User: The target is UPF0102 protein GCM10011511_10800 from Bacteroidota, possibly just one domain of it: MPSNTEIGSRGEMLAAQWLTKQGFDILKRNFRHGRYEVDIIAGRNAILHFIEVKSRRSITYGHPEESISRKKLEHILQGAAGWLCQWPGYRRVQYDVLAITIRNGAPPEYAFFEDVYL

The starting nanobody is: QVQLQESGGGLVQAGGSLRLSCAASGRTSSILAVGWFRKAPGKEREFVAAINWSDGSTYYADSVKGRFAFSRDNAKNTVYLQMNSLKPEDTAVYYCVALALLVSRRSGFSAEFYWGQGTQVTVSS

How does it sit?

Model: It lies along a helical stretch of the target. Binder L32, A33 and L99 cover target L77, A81 and L84, while framework F37 and F47 meet target C85 and Q86. Binder D55 and Y59 hydrogen-bond to target H33, and in CDR3, A111 and F113 pair backbones with target V93 and R91. Numbering runs sequentially along each chain, without an antibody scheme. Every structure and verdict here comes from computation, and no affinity is measured.

User: What does a step with Y59V, S107A and F109R do?

Model: It is predicted to be damaging. At binder 59, valine gives up tyrosine's hydrogen bond to target H33 and its packing on G82 and W83. Binder R109 reaches target L73 but brings positive charge near R70, and A107 has no steady contact. Lost packing and repulsion are both plausible causes. The start remains the parent.

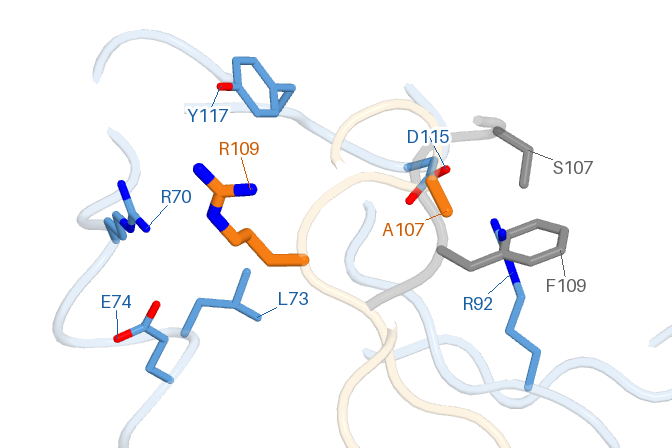
F109R and S107A near target R70, L73 and D115, with old side chains gray, new ones orange and target residues blue. The close-ups each come from a single predicted structure, whose polar contacts are dashed; the text counts only contacts that most of the models share.

User: And S104G, A111P and F113L?

Model: That design is far less likely to bind, by the model, and has no reliable placement. Proline lacks the amide hydrogen that binder A111 may use to pair with target V93, and leucine removes the ring lying against target L48, C85, Y90 and R91. Binder S104 has no steady contact to lose.

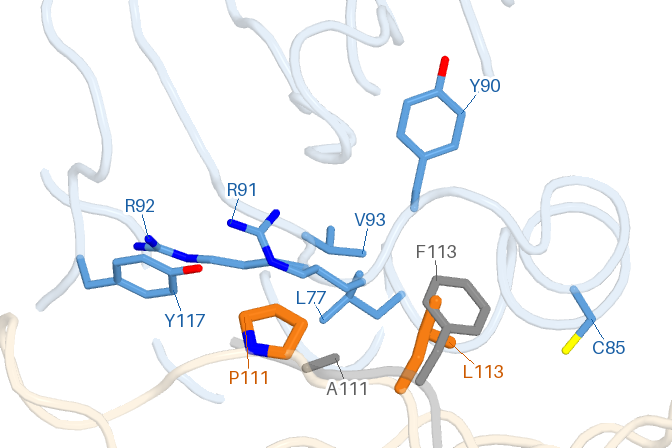
F113L and A111P with target C85, Y90, R91 and V93.

User: What about A33M alone?

Model: The prediction is that it is damaging. This CDR1 side chain now reaches target C85 as well as A81, but binder L99 loses target A81 and L84, and binder Y59 loses W83. Despite gains elsewhere, methionine seems to crowd its neighbors off the helix.

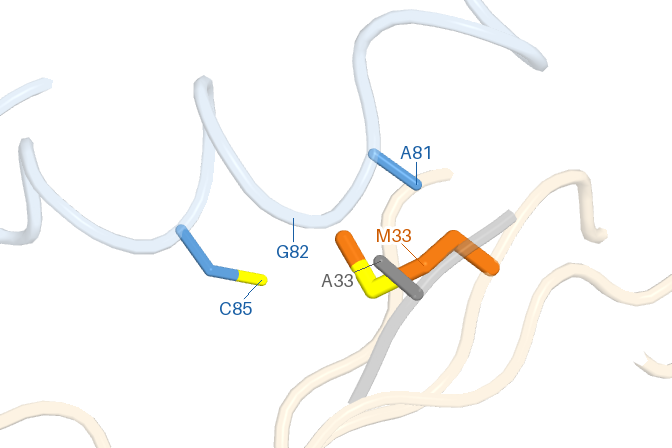
A33M beside target A81, G82 and C85.

User: How do S57G, Y59S and L99T fare?

Model: They are predicted to be severely damaging. Binder S59 only grazes target G82, T99 loses leucine's packing on target A81 and L84, and G57 drops a faint contact with target H33. Binder F47 and F113 also leave target C85. Small polar side chains probably cover this greasy surface poorly.

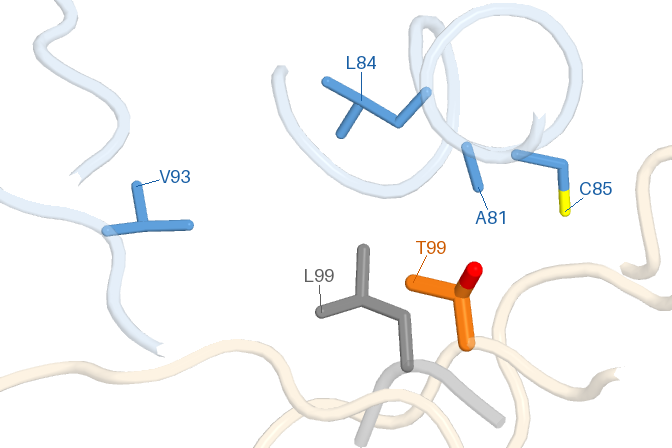
L99T near target A81, L84, C85 and V93.

User: What happens with A111L?

Model: It is predicted to be advantageous and becomes the parent. Where alanine contacts target V93, leucine spans Y90, R91 and V93, and its backbone pairs with R91. Binder F109 takes over the V93 backbone bond and packs against target R70, L73, E74 and L77. This rearrangement of CDR3 apparently outweighs binder F113 losing target C85 and Y90, and L99 losing L84.

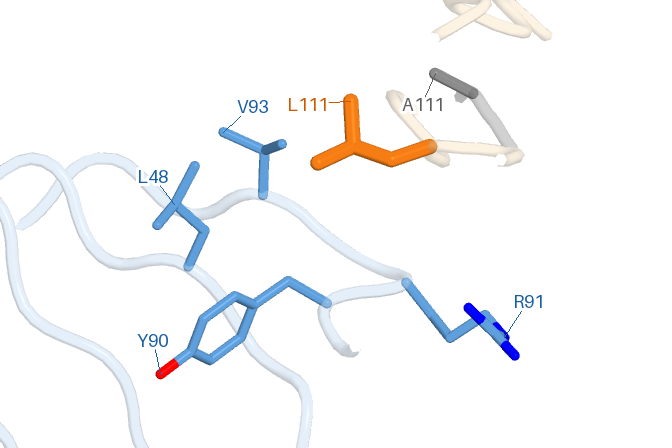
A111L among target L48, Y90, R91 and V93.

User: On that parent, what do A33R, F109Y and F113M do?

Model: By the model, the result is much less likely to bind, with no dependable pose. Binder 33 puts a long, charged side chain where alanine meets target A81, 109 adds a hydroxyl to a closely packed ring, and 113 loses the ring against target P88. Any of these could be responsible.

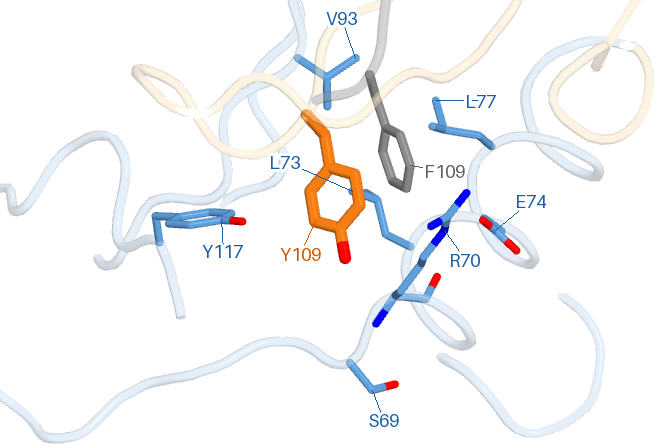
F109Y with target R70, L73, E74, L77 and V93.

User: What about A33V, F109L and L111G?

Model: This step is predicted to be very damaging, and the binder shifts. Binder L109 loses target E74, L77 and V93. G111 pairs with the V93 backbone but has no side chain to cover Y90 or R91. Binder V33 spreads onto target Q78 and A80, while F37 leaves C85 and Q86. Thinner CDR3 packing may contribute.

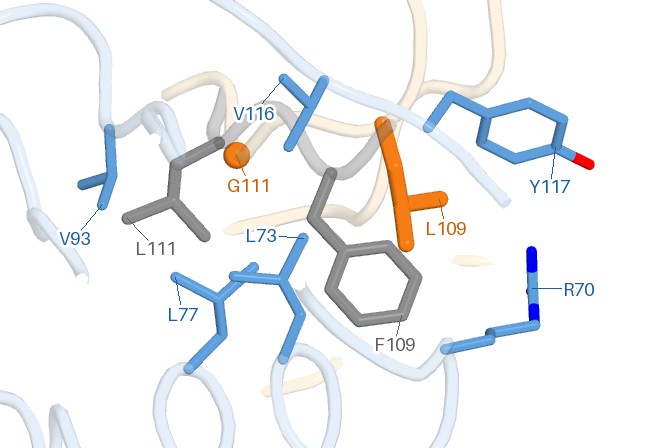
F109L and L111G near target R70, L73, L77 and V93.

User: And F113Y?

Model: It is predicted to be tolerated, and the parent stays. The binder's ring still rests on target P88 and gains a hydrogen bond to the W87 backbone. That bond may only repay the cost of taking the hydroxyl out of water.

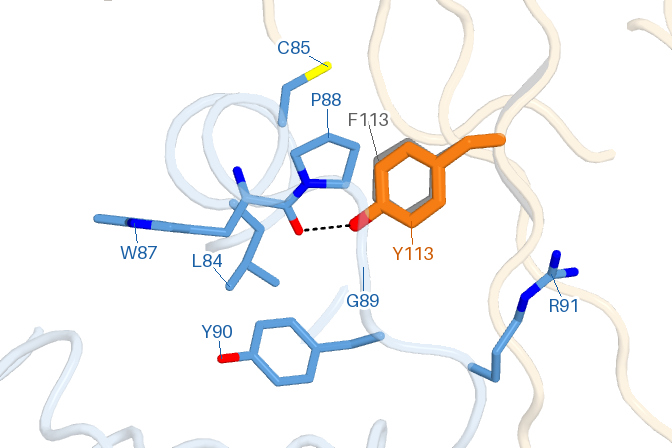
F113Y beside target W87 and P88.

User: What do I51Y, Y59W and S104Y give?

Model: A design about as likely to bind as the parent, by the model, so it is not kept. Binder W59 covers target G82 and W83 as tyrosine does, suggesting either ring suits. Binder Y51 loses a faint touch on target G82, and Y104 bonds to target R70 through its backbone, which needs no particular side chain.

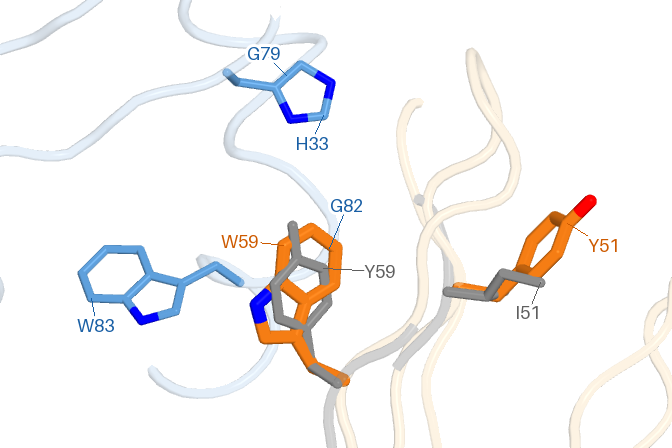
Y59W and I51Y near target H33, G82 and W83.

User: How about A33F, V34F and Y59S?

Model: Together they are predicted to be highly damaging. The pose moves: binder F33 still meets target A81, but F34 and S59 have no steady contact, and binder L32 slides from target A81 to E74. Extra bulk in CDR1 and the missing ring at 59 could each unseat the binder.

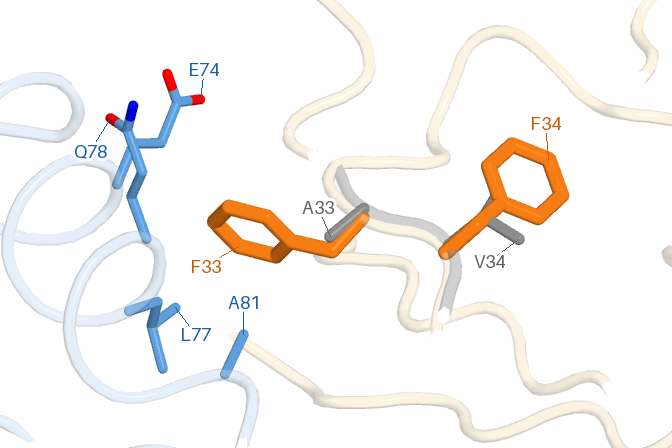
A33F and V34F near target E74, L77, Q78 and A81.

User: What does F109W do?

Model: It is predicted to be tolerated, without displacing the parent. Tryptophan keeps phenylalanine's contacts with target R70, L73, E74, L77 and V93, including the backbone bond. The site seems to have room for a larger ring without rewarding it.

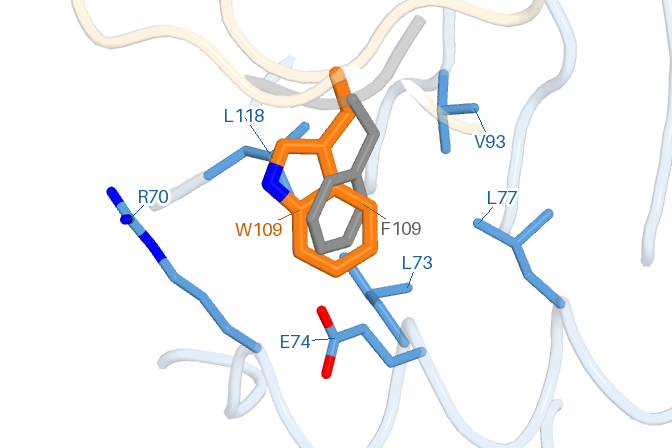
F109W against target R70, L73, E74, L77 and V93.

User: And A50K, Y59N and L99F?

Model: These make the design far less likely to bind, by the model, and leave its position uncertain. In the parent, all three binder positions face the helix: 50 at target G82 and C85, 59 at G82 and W83, and 99 at A81. A buried charge, a lost ring or crowding could each explain it.

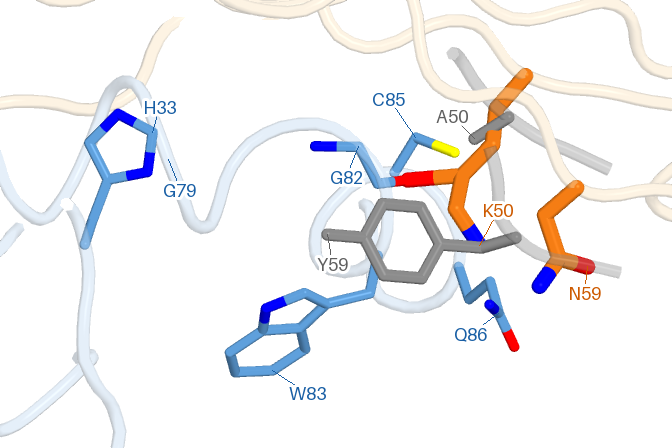
A50K and Y59N with target H33, G82, W83 and C85.

User: What about S104D?

Model: The substitution is predicted to be tolerated and is not carried forward. Like serine, the binder's aspartate only brushes target R70. The opposite charges form no salt bridge, which may be why little changes.

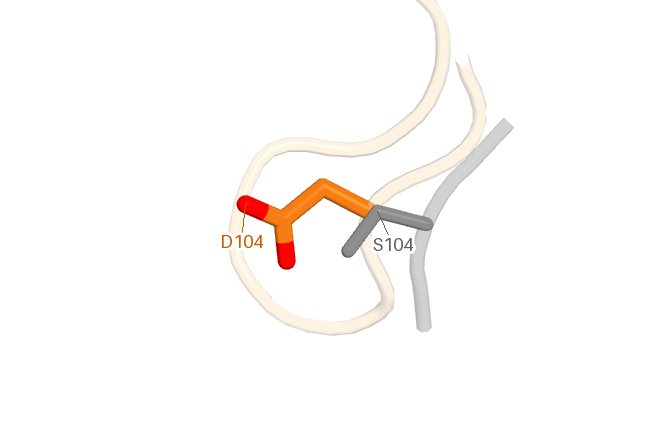
S104D, with no target residue close enough to be drawn.

User: How does A33G fare?

Model: It is predicted to be tolerated, so the parent stands. Glycine reduces alanine's packing on target A81 to a light touch, while binder E112 gains a salt bridge to target R91. Set beside A33M, this suggests that staying small matters more here than the methyl's contact.

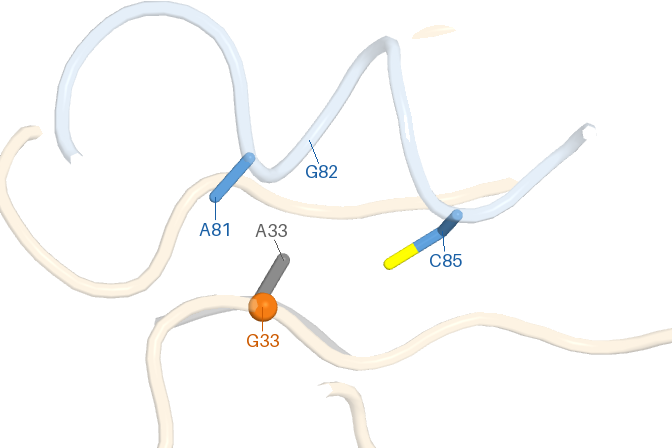
A33G near target A81, G82 and C85.

User: And L101F?

Model: By the model, it is no more or less likely to bind, and the parent is unchanged. This CDR3 ring only skims target E74 and L77, where leucine packs. Binder L111 picks up target L77, perhaps compensating, while binder D55 loses its bond to target H33.

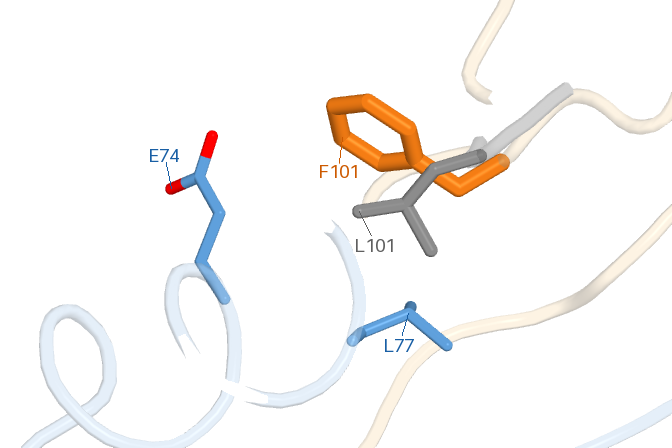
L101F beside target E74 and L77.

User: What do L32I, Y59W and S110T do?

Model: They are predicted to be advantageous, and all three enter the new parent. Binder W59 adds packing on target H33 to G82 and W83, I32 keeps target A81, and T110 lightly touches target R92 as well as R91. Binder F113 regains target C85. The broader ring may help, but Y59W also appears in an earlier neutral step, so no single substitution earns the credit.

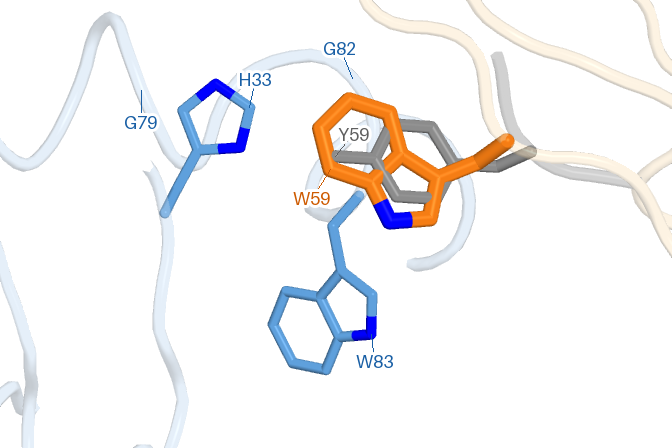
Y59W against target H33, G79, G82 and W83.

User: From there, what does I32V do?

Model: It is predicted to be tolerated, and the parent keeps isoleucine. Valine still packs on target A81, and binder L111 picks up target Y90. The extra carbon at binder 32 seems dispensable.

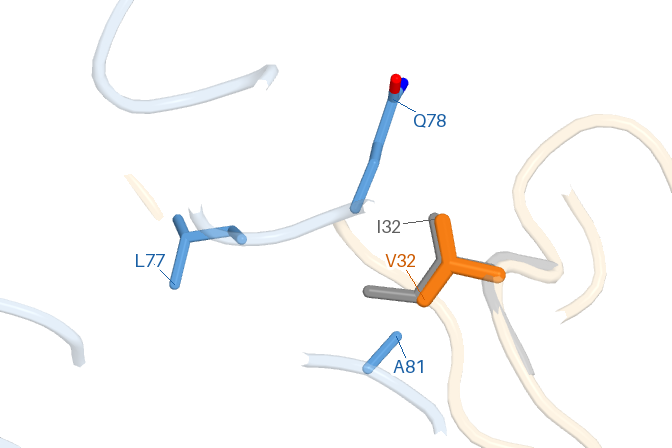
I32V near target L77, Q78 and A81.

User: What about A33V, G108T and F109L?

Model: This combination is predicted to be badly damaging. Binder L109 holds target L73 and V93 but loses R70, E74, L77 and Y117, and T108 drops glycine's faint contacts. Binder V33 reaches target C85 as binder F47 leaves it, and N52 and D55 lose hydrogen bonds to target G79 and H33. Both crowding at 33 and a smaller side chain at 109 fit the result.

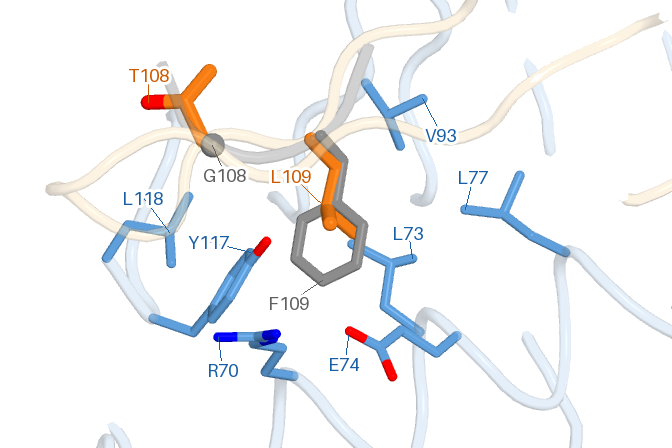
F109L and G108T near target R70, L73, E74, L77 and Y117.

User: Which design is best overall?

Model: The one carrying L32I, Y59W, S110T and A111L. By the model, it is far more likely to bind than the start, and its interface is confidently predicted.

Its sequence is: QVQLQESGGGLVQAGGSLRLSCAASGRTSSIIAVGWFRKAPGKEREFVAAINWSDGSTWYADSVKGRFAFSRDNAKNTVYLQMNSLKPEDTAVYYCVALALLVSRRSGFTLEFYWGQGTQVTVSS

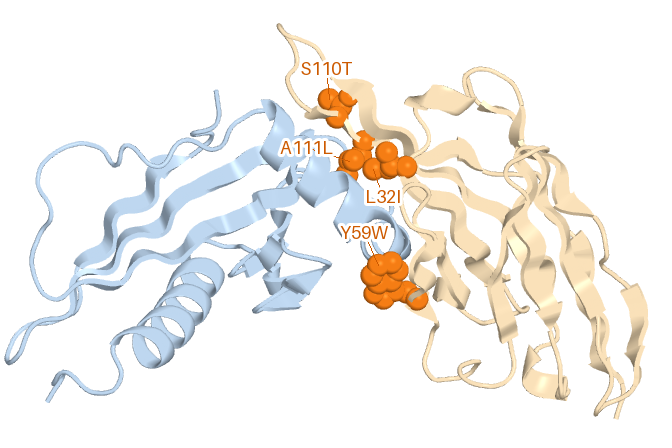
The final complex, with the target pale blue, the binder pale orange and side chains that differ from the start as orange spheres.

User: So what does this target want from a binder?

Model: The predictions favor hydrophobic cover along its helical face, with backbone pairing at target R91 and V93. Leucine at binder 111 has the clearest individual support. Binder 109 suits phenylalanine or tryptophan between target L73, L77 and V93, and 59 suits tryptophan or tyrosine over target G82 and W83. Binder 113 takes phenylalanine or tyrosine against target P88, and 32 a branched aliphatic side chain against target A81. Binder F37, F47, A50 and L99 complete the cover around target C85, while N52 and D55 supply hydrogen bonds.

Keep binder 33 as small as alanine or glycine. The predictions also disfavor small side chains at 59, leucine or arginine at 109, proline or glycine at 111, and lysine at 50, although those warnings come only from combined substitutions.